# Side-chain replacements in a minibinder against an actinomycete anti-sigma factor

The site on this anti-sigma factor from Actinomycetes poses a mixed chemical problem. A strand of alternating charged and nonpolar residues lies beside a helical surface of small polar and hydrophobic groups, so a binder must satisfy exposed polar atoms while covering nonpolar ones. All structures and outcomes described here are computational predictions, untested by experiment.

Target sequence: MASIGATSGPSASEEASKADVELRVPADRAYASVLRTTTAGLAARLDFPIDDIEDLRIAVGEACAMVLGEAVAGTDLVCRFYQQPGELTVSVTGTVDGAIEPDEDSFAWQVLTTLATSARADSSDSTFTVSLSMASSVGGP

Starting 83-residue minibinder: GRIIIDYAAPDEDGDINVRINGEDYVLRPSRENGRPRVELRFGDESLVFDETSVTPELLQERGLDDPMFYIVLFVLYILPEMN

Folding the sequences together gives this model.
Amino acid sequence: MASIGATSGPSASEEASKADVELRVPADRAYASVLRTTTAGLAARLDFPIDDIEDLRIAVGEACAMVLGEAVAGTDLVCRFYQQPGELTVSVTGTVDGAIEPDEDSFAWQVLTTLATSARADSSDSTFTVSLSMASSVGGP
Amino acid sequence: GRIIIDYAAPDEDGDINVRINGEDYVLRPSRENGRPRVELRFGDESLVFDETSVTPELLQERGLDDPMFYIVLFVLYILPEMN
Repeated sequence: MASIGATSGPSASEEASKADVELRVPADRAYASVLRTTTAGLAARLDFPIDDIEDLRIAVGEACAMVLGEAVAGTDLVCRFYQQPGELTVSVTGTVDGAIEPDEDSFAWQVLTTLATSARADSSDSTFTVSLSMASSVGGP
Repeated sequence: GRIIIDYAAPDEDGDINVRINGEDYVLRPSRENGRPRVELRFGDESLVFDETSVTPELLQERGLDDPMFYIVLFVLYILPEMN
């Protein structure tokens, strides 16, 4: 049964156009440090406290590992960063062959949801995305 | 002001190609007298980063919409971990 209405929401292109930073790397464990360090650099430049930066860095690492475990060899990871007042959202998207059912009981997911303010995982027939948000512990009105 | 960054795997010469907002940046890591050195090529220009010329202060001077923020971040913190 074809998925009808799956395209009724915002397109992937529209969501990508709202990202402040979009980072594309080969889907390879060697490039996980690019994601982690870019995340830390952005958070530091946005004046997040050091402990929040470390938590965010770890959470992004877990998100990256989850996506890499499913990604098709020879494709790219796309990492998108969304800046809001006192909050940074990071999504990691990989190309997959068939929809992925996220394992919400996994150790990686438990670490991610413990460290991040919020997290979610989404899959289409061709993409698997793990997203997380970190609200700064010193921010607020 | 979006920033789009595309990292390619190192080429046959060991060069790291980064494309930021359609502009190509080529990083060539090397050693000079045993010390790490990175040559950056952008267009017809060439710059050399070494332990005296690339510092965290360069990041503080740059906005998040400046491609050089991401190049300096890479040279300072990412490249040493990859080697």

Initially, the binder's first strand pairs with target D20, E22 and R24, while its second helix and the preceding loop cover the target's helical surface from Y31 to L46. Each mutant is built on and compared with the best design so far, called the reference. All replacements are in the binder.

## I5K+Q60D+L64Y

This mutant is far less likely to bind, by the model. No reliable bound arrangement emerges. In the reference, strand residue I5 rests against target L23, loop residue L64 covers target L42, R45 and L46, and first-helix Q60 grazes target R45. A lysine charge beside a leucine is a plausible cause, although the replacements are not separated.

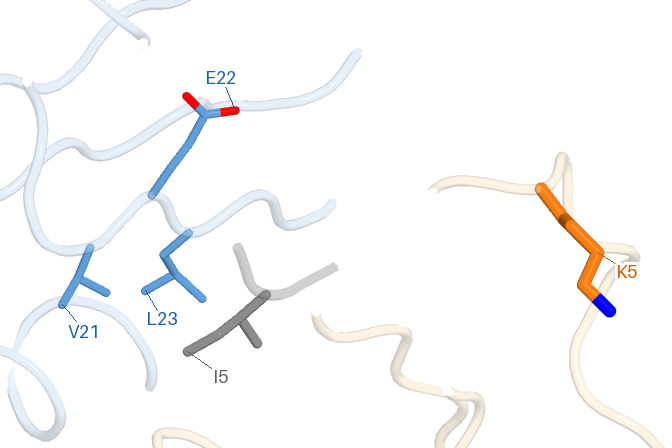
I5K near target V21, E22 and L23, overlaid on the reference pose, with the old side chain gray, the new one orange and target residues blue. The close-ups each come from a single predicted structure, whose polar contacts are dashed; the description keeps to bonds found in a majority of the models.

## R2V+Q60N+L64Q

The combination is predicted to be neutral. V2, in the N-terminal loop, gives up arginine's salt bridge with target E22 and touches target K18 and A19. Q64 retains target L42 and hydrogen-bonds to target Q83, while N60 stays peripheral. The salt bridge appears dispensable, and position 64 can accept a polar group.

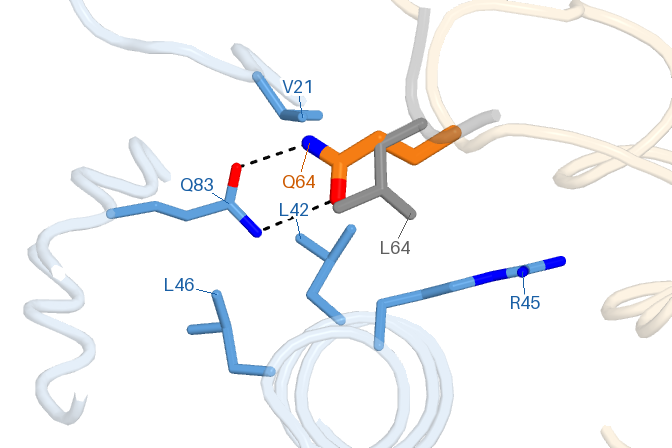
L64Q with target V21, L42, R45, L46 and Q83.

## I5L+V75A

The modelled interface improves, and this mutant becomes the reference. L5 preserves the backbone hydrogen bonds to target E22 and R24 and the contact with target L23. Position 75, in the second helix, has no persistent target contact before or after. Binder D6 gains a salt bridge with target R24, but the replaced residues' own contacts do not explain the gain.

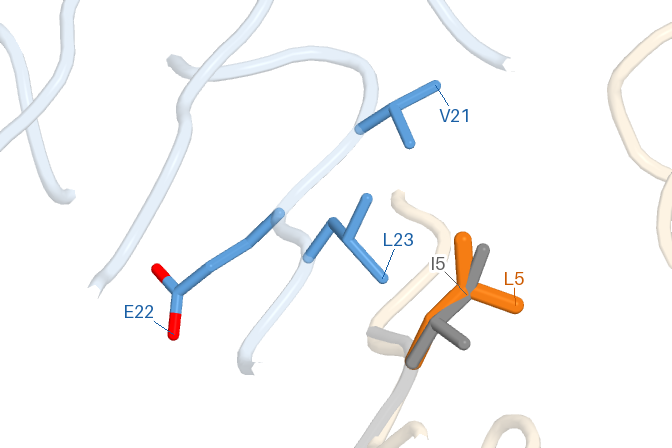
I5L with target V21, E22 and L23.

## L5I+R62M+Y77E

This mutant outperforms the reference in silico and succeeds it. Position 5 returns to isoleucine with the same contacts, and loop residue M62 keeps the backbone hydrogen bond to target R45. In the second helix, E77 exchanges tyrosine's packing against target S33, V34 and T37 for hydrogen bonds to S33 and T37. A carboxylate suits these hydroxyls, and removing R62 may ease repulsion from target R45, though neither effect is isolated.

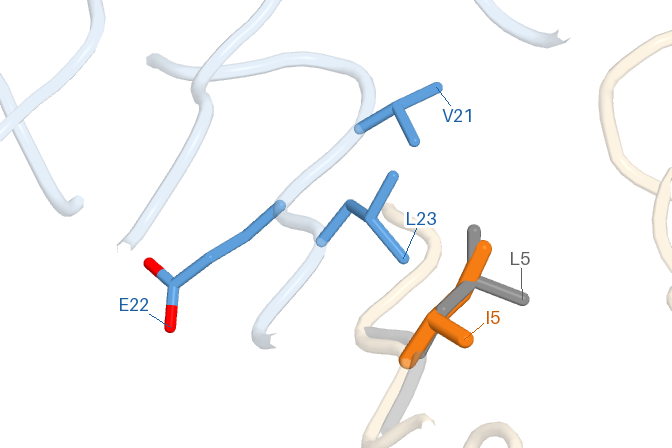
L5I with target V21, E22 and L23.

## I5T+F74I

The pair is predicted to be strongly deleterious. T5 maintains strand pairing but brings a hydroxyl toward nonpolar target L23. In the second helix, I74 loses the contact that phenylalanine makes with target V34. Either change could weaken hydrophobic burial.

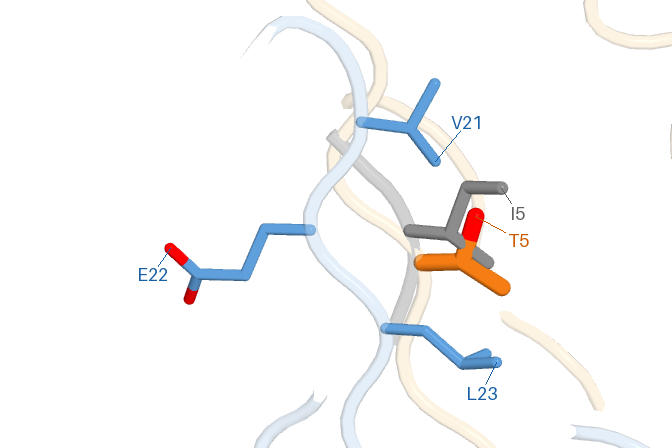
I5T with target V21, E22 and L23.

## I4V+L64F

Predicted binding is essentially unchanged. Strand position 4 only brushes target E22 with either side chain. F64 covers target L42, R45 and L46 as leucine does and also reaches target Q83, so this patch accommodates a ring without evident benefit.

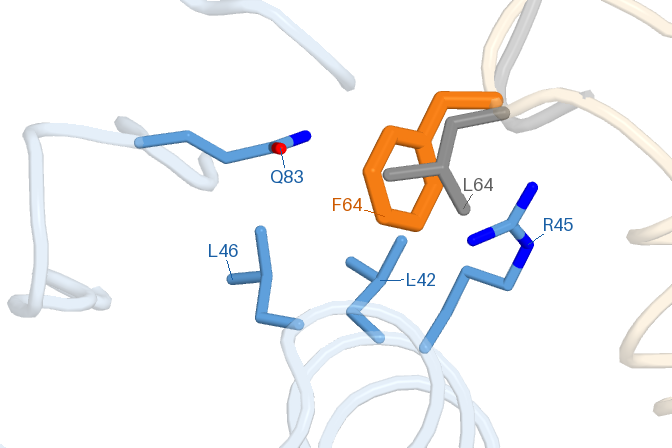
L64F with target L42, R45, L46 and Q83.

## I3A+P10F

The modelled interface deteriorates sharply. I3 pairs with the backbone of target D20 and E22 and lies against target V21, whereas A3 holds none of these contacts and the binder shifts. Loop position 10 loses its marginal contact with target Y31. Alanine may be too small to anchor the strand, although F10 could also contribute.

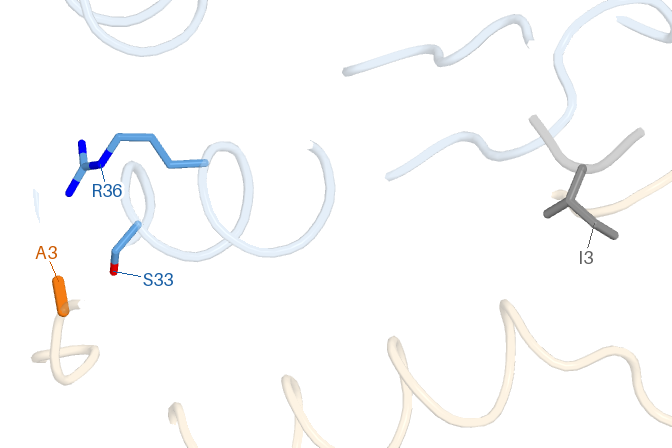
I3A with target S33 and R36, the reference binder overlaid on the new pose.

## I5L+F69H+L73S

This mutant is predicted to bind much more weakly. L5 keeps the strand contacts, as before, which points to the second helix. There, H69 loses phenylalanine's contacts with target G41 and R45, and S73 only grazes target T37, where leucine covers T37 and G41. Glycine leaves a flat surface that probably needs bulky nonpolar cover.

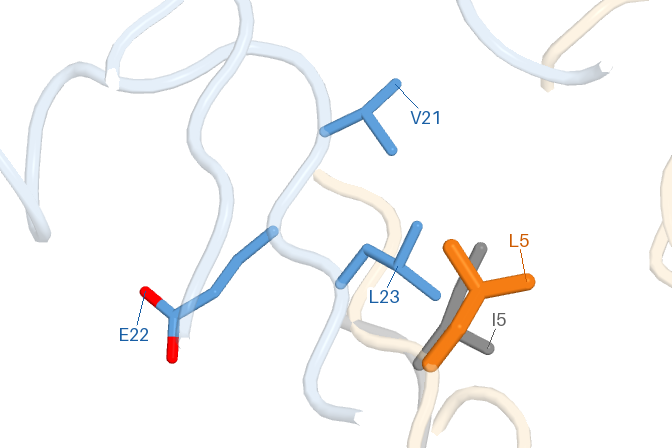
I5L with target V21, E22 and L23.

## L76R+P80R

This mutant is more likely to bind, by the model, and is carried forward as the reference. Neither second-helix position previously engages the target consistently, and afterward only R76 brushes target T37. The contacts do not account for the gain. Removing a helical proline, or adding positive charge to an acidic binder facing an acidic target, may help.

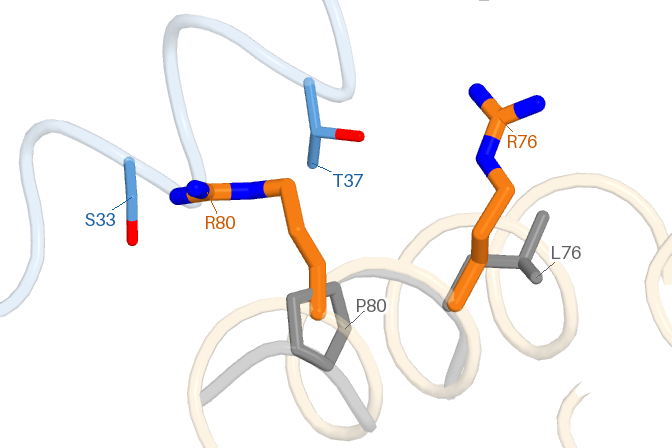
P80R and L76R with target S33 and T37.

## Y7R+P10D+L73R

The three replacements are predicted to be highly deleterious. The model finds no dependable complex. In the reference, strand residue Y7 pairs with the backbone of target R24 and lies against target V25, Y31 and V34, while L73 covers target G41 and P10 skims target Y31. Two arginines at largely nonpolar contacts probably cost more than the peripheral aspartate.

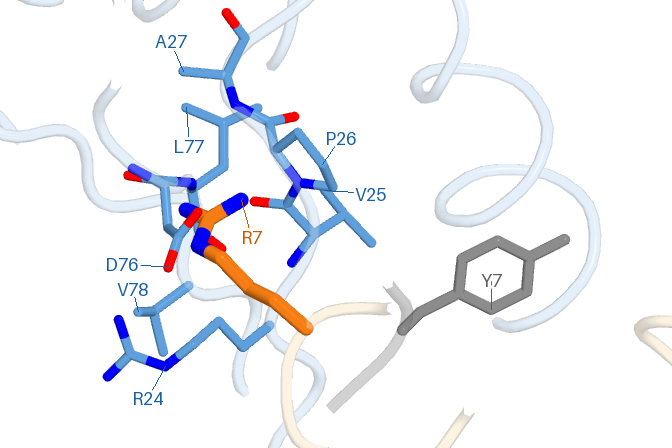
Y7R, overlaid on the reference pose, with target R24, V25, P26, A27, D76, L77 and V78.

## R2Y+E77N

The mutant performs on a par with the reference in silico. Y2 trades the salt bridge with target E22 for packing along target K18, A19 and D20. N77 stays against target S33 and T37 and hydrogen-bonds to S33, suggesting that these hydroxyls do not require a charged partner.

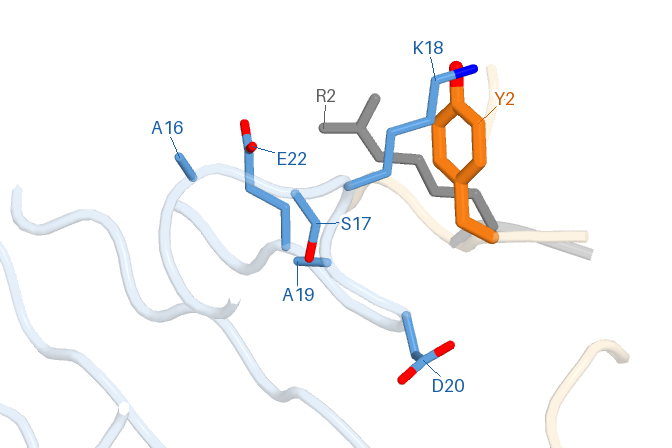
R2Y with target A16 through D20 and E22.

## I5V+E77D

These shorter side chains are predicted to be neutral. V5 preserves strand pairing and contact with target L23, and D77 hydrogen-bonds to target S33 and T37. Valine resembles threonine in shape, so the earlier I5T+F74I loss more likely reflects the hydroxyl or the missing F74 ring than reduced size at position 5.

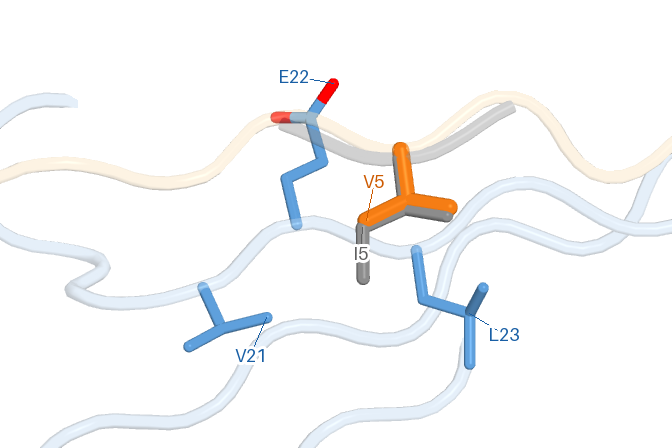
I5V with target V21, E22 and L23.

## A9P+M62V

The modelled interface neither improves nor deteriorates. Loop residue P9 settles against target P26, which alanine only skims, while binder L64 loses target L42 and L46. V62 keeps the hydrogen bond to target R45, as expected for an interaction made through the binder's backbone.

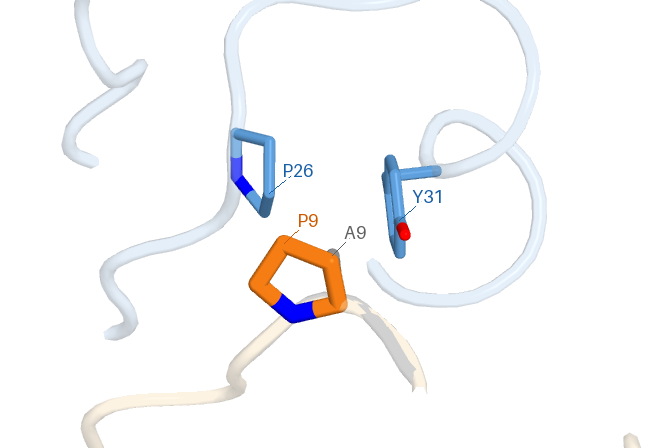
A9P with target P26 and Y31.

## R2S+E81A

This mutant is about as likely to bind as the reference, by the model. S2 hydrogen-bonds to the backbone of target A19 in place of the salt bridge. In the second helix, A81 loses glutamate's hydrogen bond to target S33, but binder E77 takes over that role, suggesting redundancy.

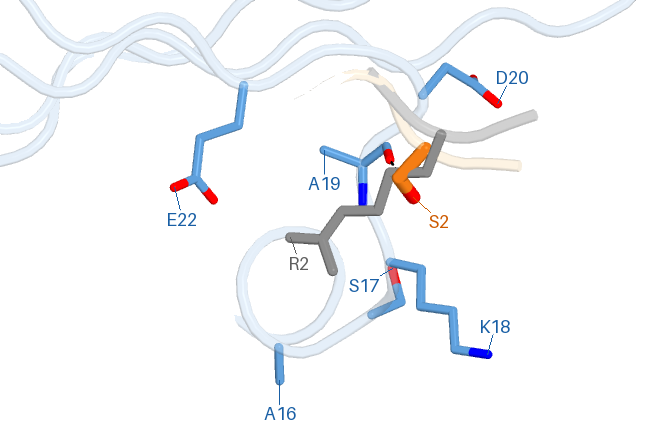
R2S with target A16 through D20 and E22.

## I3V+F69W

The predicted effect is neutral. V3 retains strand pairing and contact with target V21, unlike the earlier alanine. W69 covers target G41 and R45 and extends to L42, which binder Y70 relinquishes. The larger ring seems to redistribute packing rather than add to it.

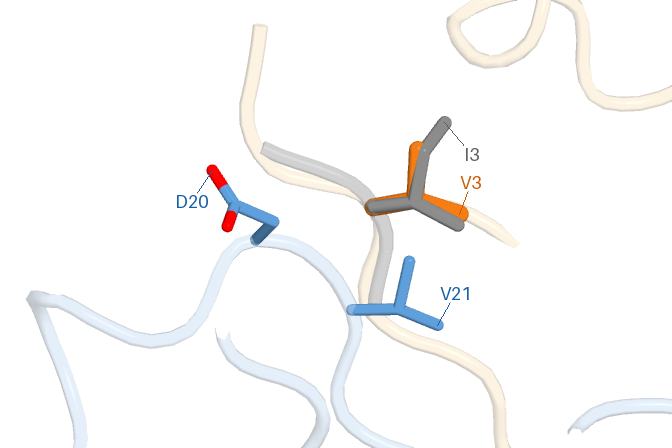
I3V with target D20 and V21.

## I3V+Q60F

Predicted binding again matches the reference. V3 keeps the contacts of isoleucine. F60 lies against target R45, and the backbone hydrogen bond to that arginine passes from binder position 60 to L59. The target side chain appears able to use alternative backbone partners.

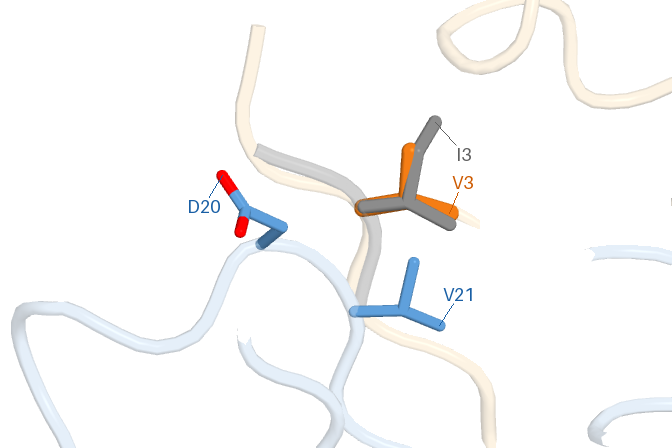
I3V with target D20 and V21.

## I3M+I5L+L64I

This mutant neither outperforms nor underperforms in silico. M3 and L5 preserve the backbone pairing and their respective contacts with target V21 and L23. I64 retains target L42 and R45 but not L46. Hydrophobic character seems to matter more than exact shape along this part of the strand.

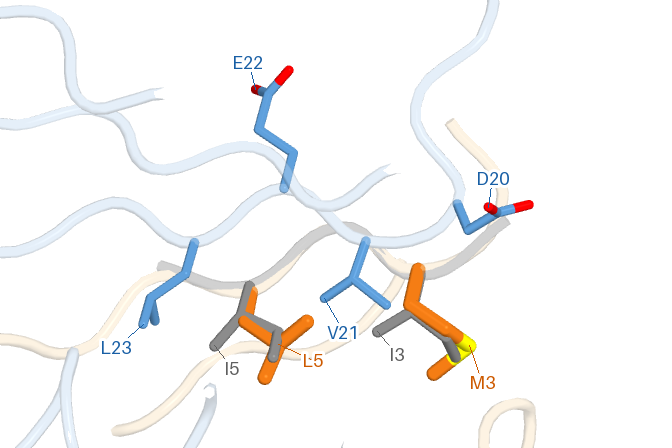
I5L and I3M with target D20, V21, E22 and L23.

## Y7E+L73I

The mutant is predicted to bind more weakly. E7 loses the pairing with target R24 and the contacts with target V25 and V34, merely grazing Y31. The strand slips, with binder G1 now pairing with target D20 and E22. Because I73 still covers target G41 and adds T37 and T38, loss of the tyrosine is the likelier cause.

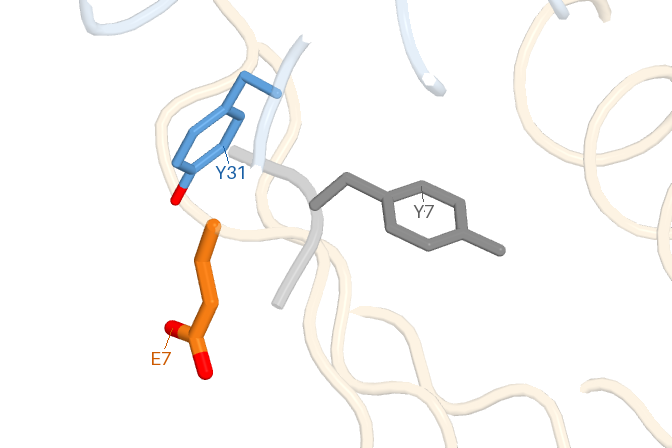
Y7E with target Y31, the reference binder overlaid on the new pose.

## I4T+L58V+F69Y

The model predicts no appreciable change in binding. T4 remains marginal to target E22, and first-helix position 58 has no lasting target contact with either residue. Y69 keeps the ring against target G41 and R45 and adds a hydrogen bond to the G41 backbone, with no net benefit.

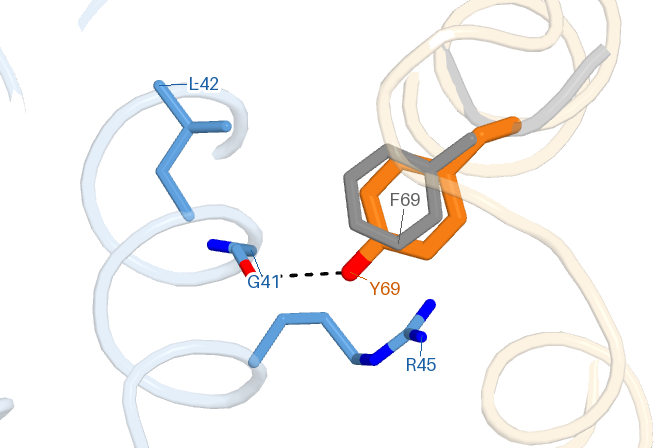
F69Y with target G41, L42 and R45.

## Best design and requirements of the site

The best design is the reference established by L76R+P80R, carrying R62M+V75A+L76R+Y77E+P80R relative to the start. It far outperforms the starting design in silico, and its interface is predicted with confidence.

Final sequence: GRIIIDYAAPDEDGDINVRINGEDYVLRPSRENGRPRVELRFGDESLVFDETSVTPELLQEMGLDDPMFYIVLFAREILREMN

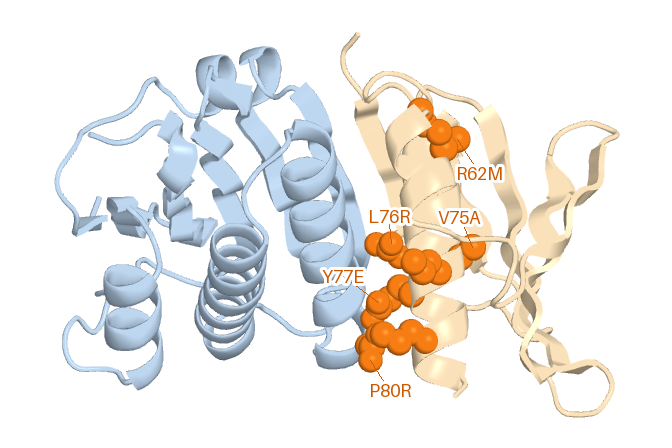
The final complex, with the target pale blue, the binder pale orange and side chains that differ from the start shown as orange spheres.

The predictions favor a binder strand paired with target D20, E22 and R24 and supported by hydrophobic side chains: isoleucine, valine or methionine at position 3, isoleucine, leucine or valine at 5, and tyrosine at 7. On the helical surface they favor a large aromatic ring at binder 69 and leucine at 73 over target G41, with Y70 and F74 retained against target L42 and V34. Target R45 takes hydrogen bonds from the binder backbone around positions 59 to 62, and target S33 and T37 suit an acid or amide at binder 77. Arginines at 76 and 80 are favored as a pair, while positions 2, 4, 60, 64 and 81 tolerate some variation.

The changes to avoid, by the model, are alanine at 3, polar or charged residues at 5, 7 and 73, and loss of the large ring at 69 or 74. Each occurs only alongside other replacements, so its individual cost remains an inference.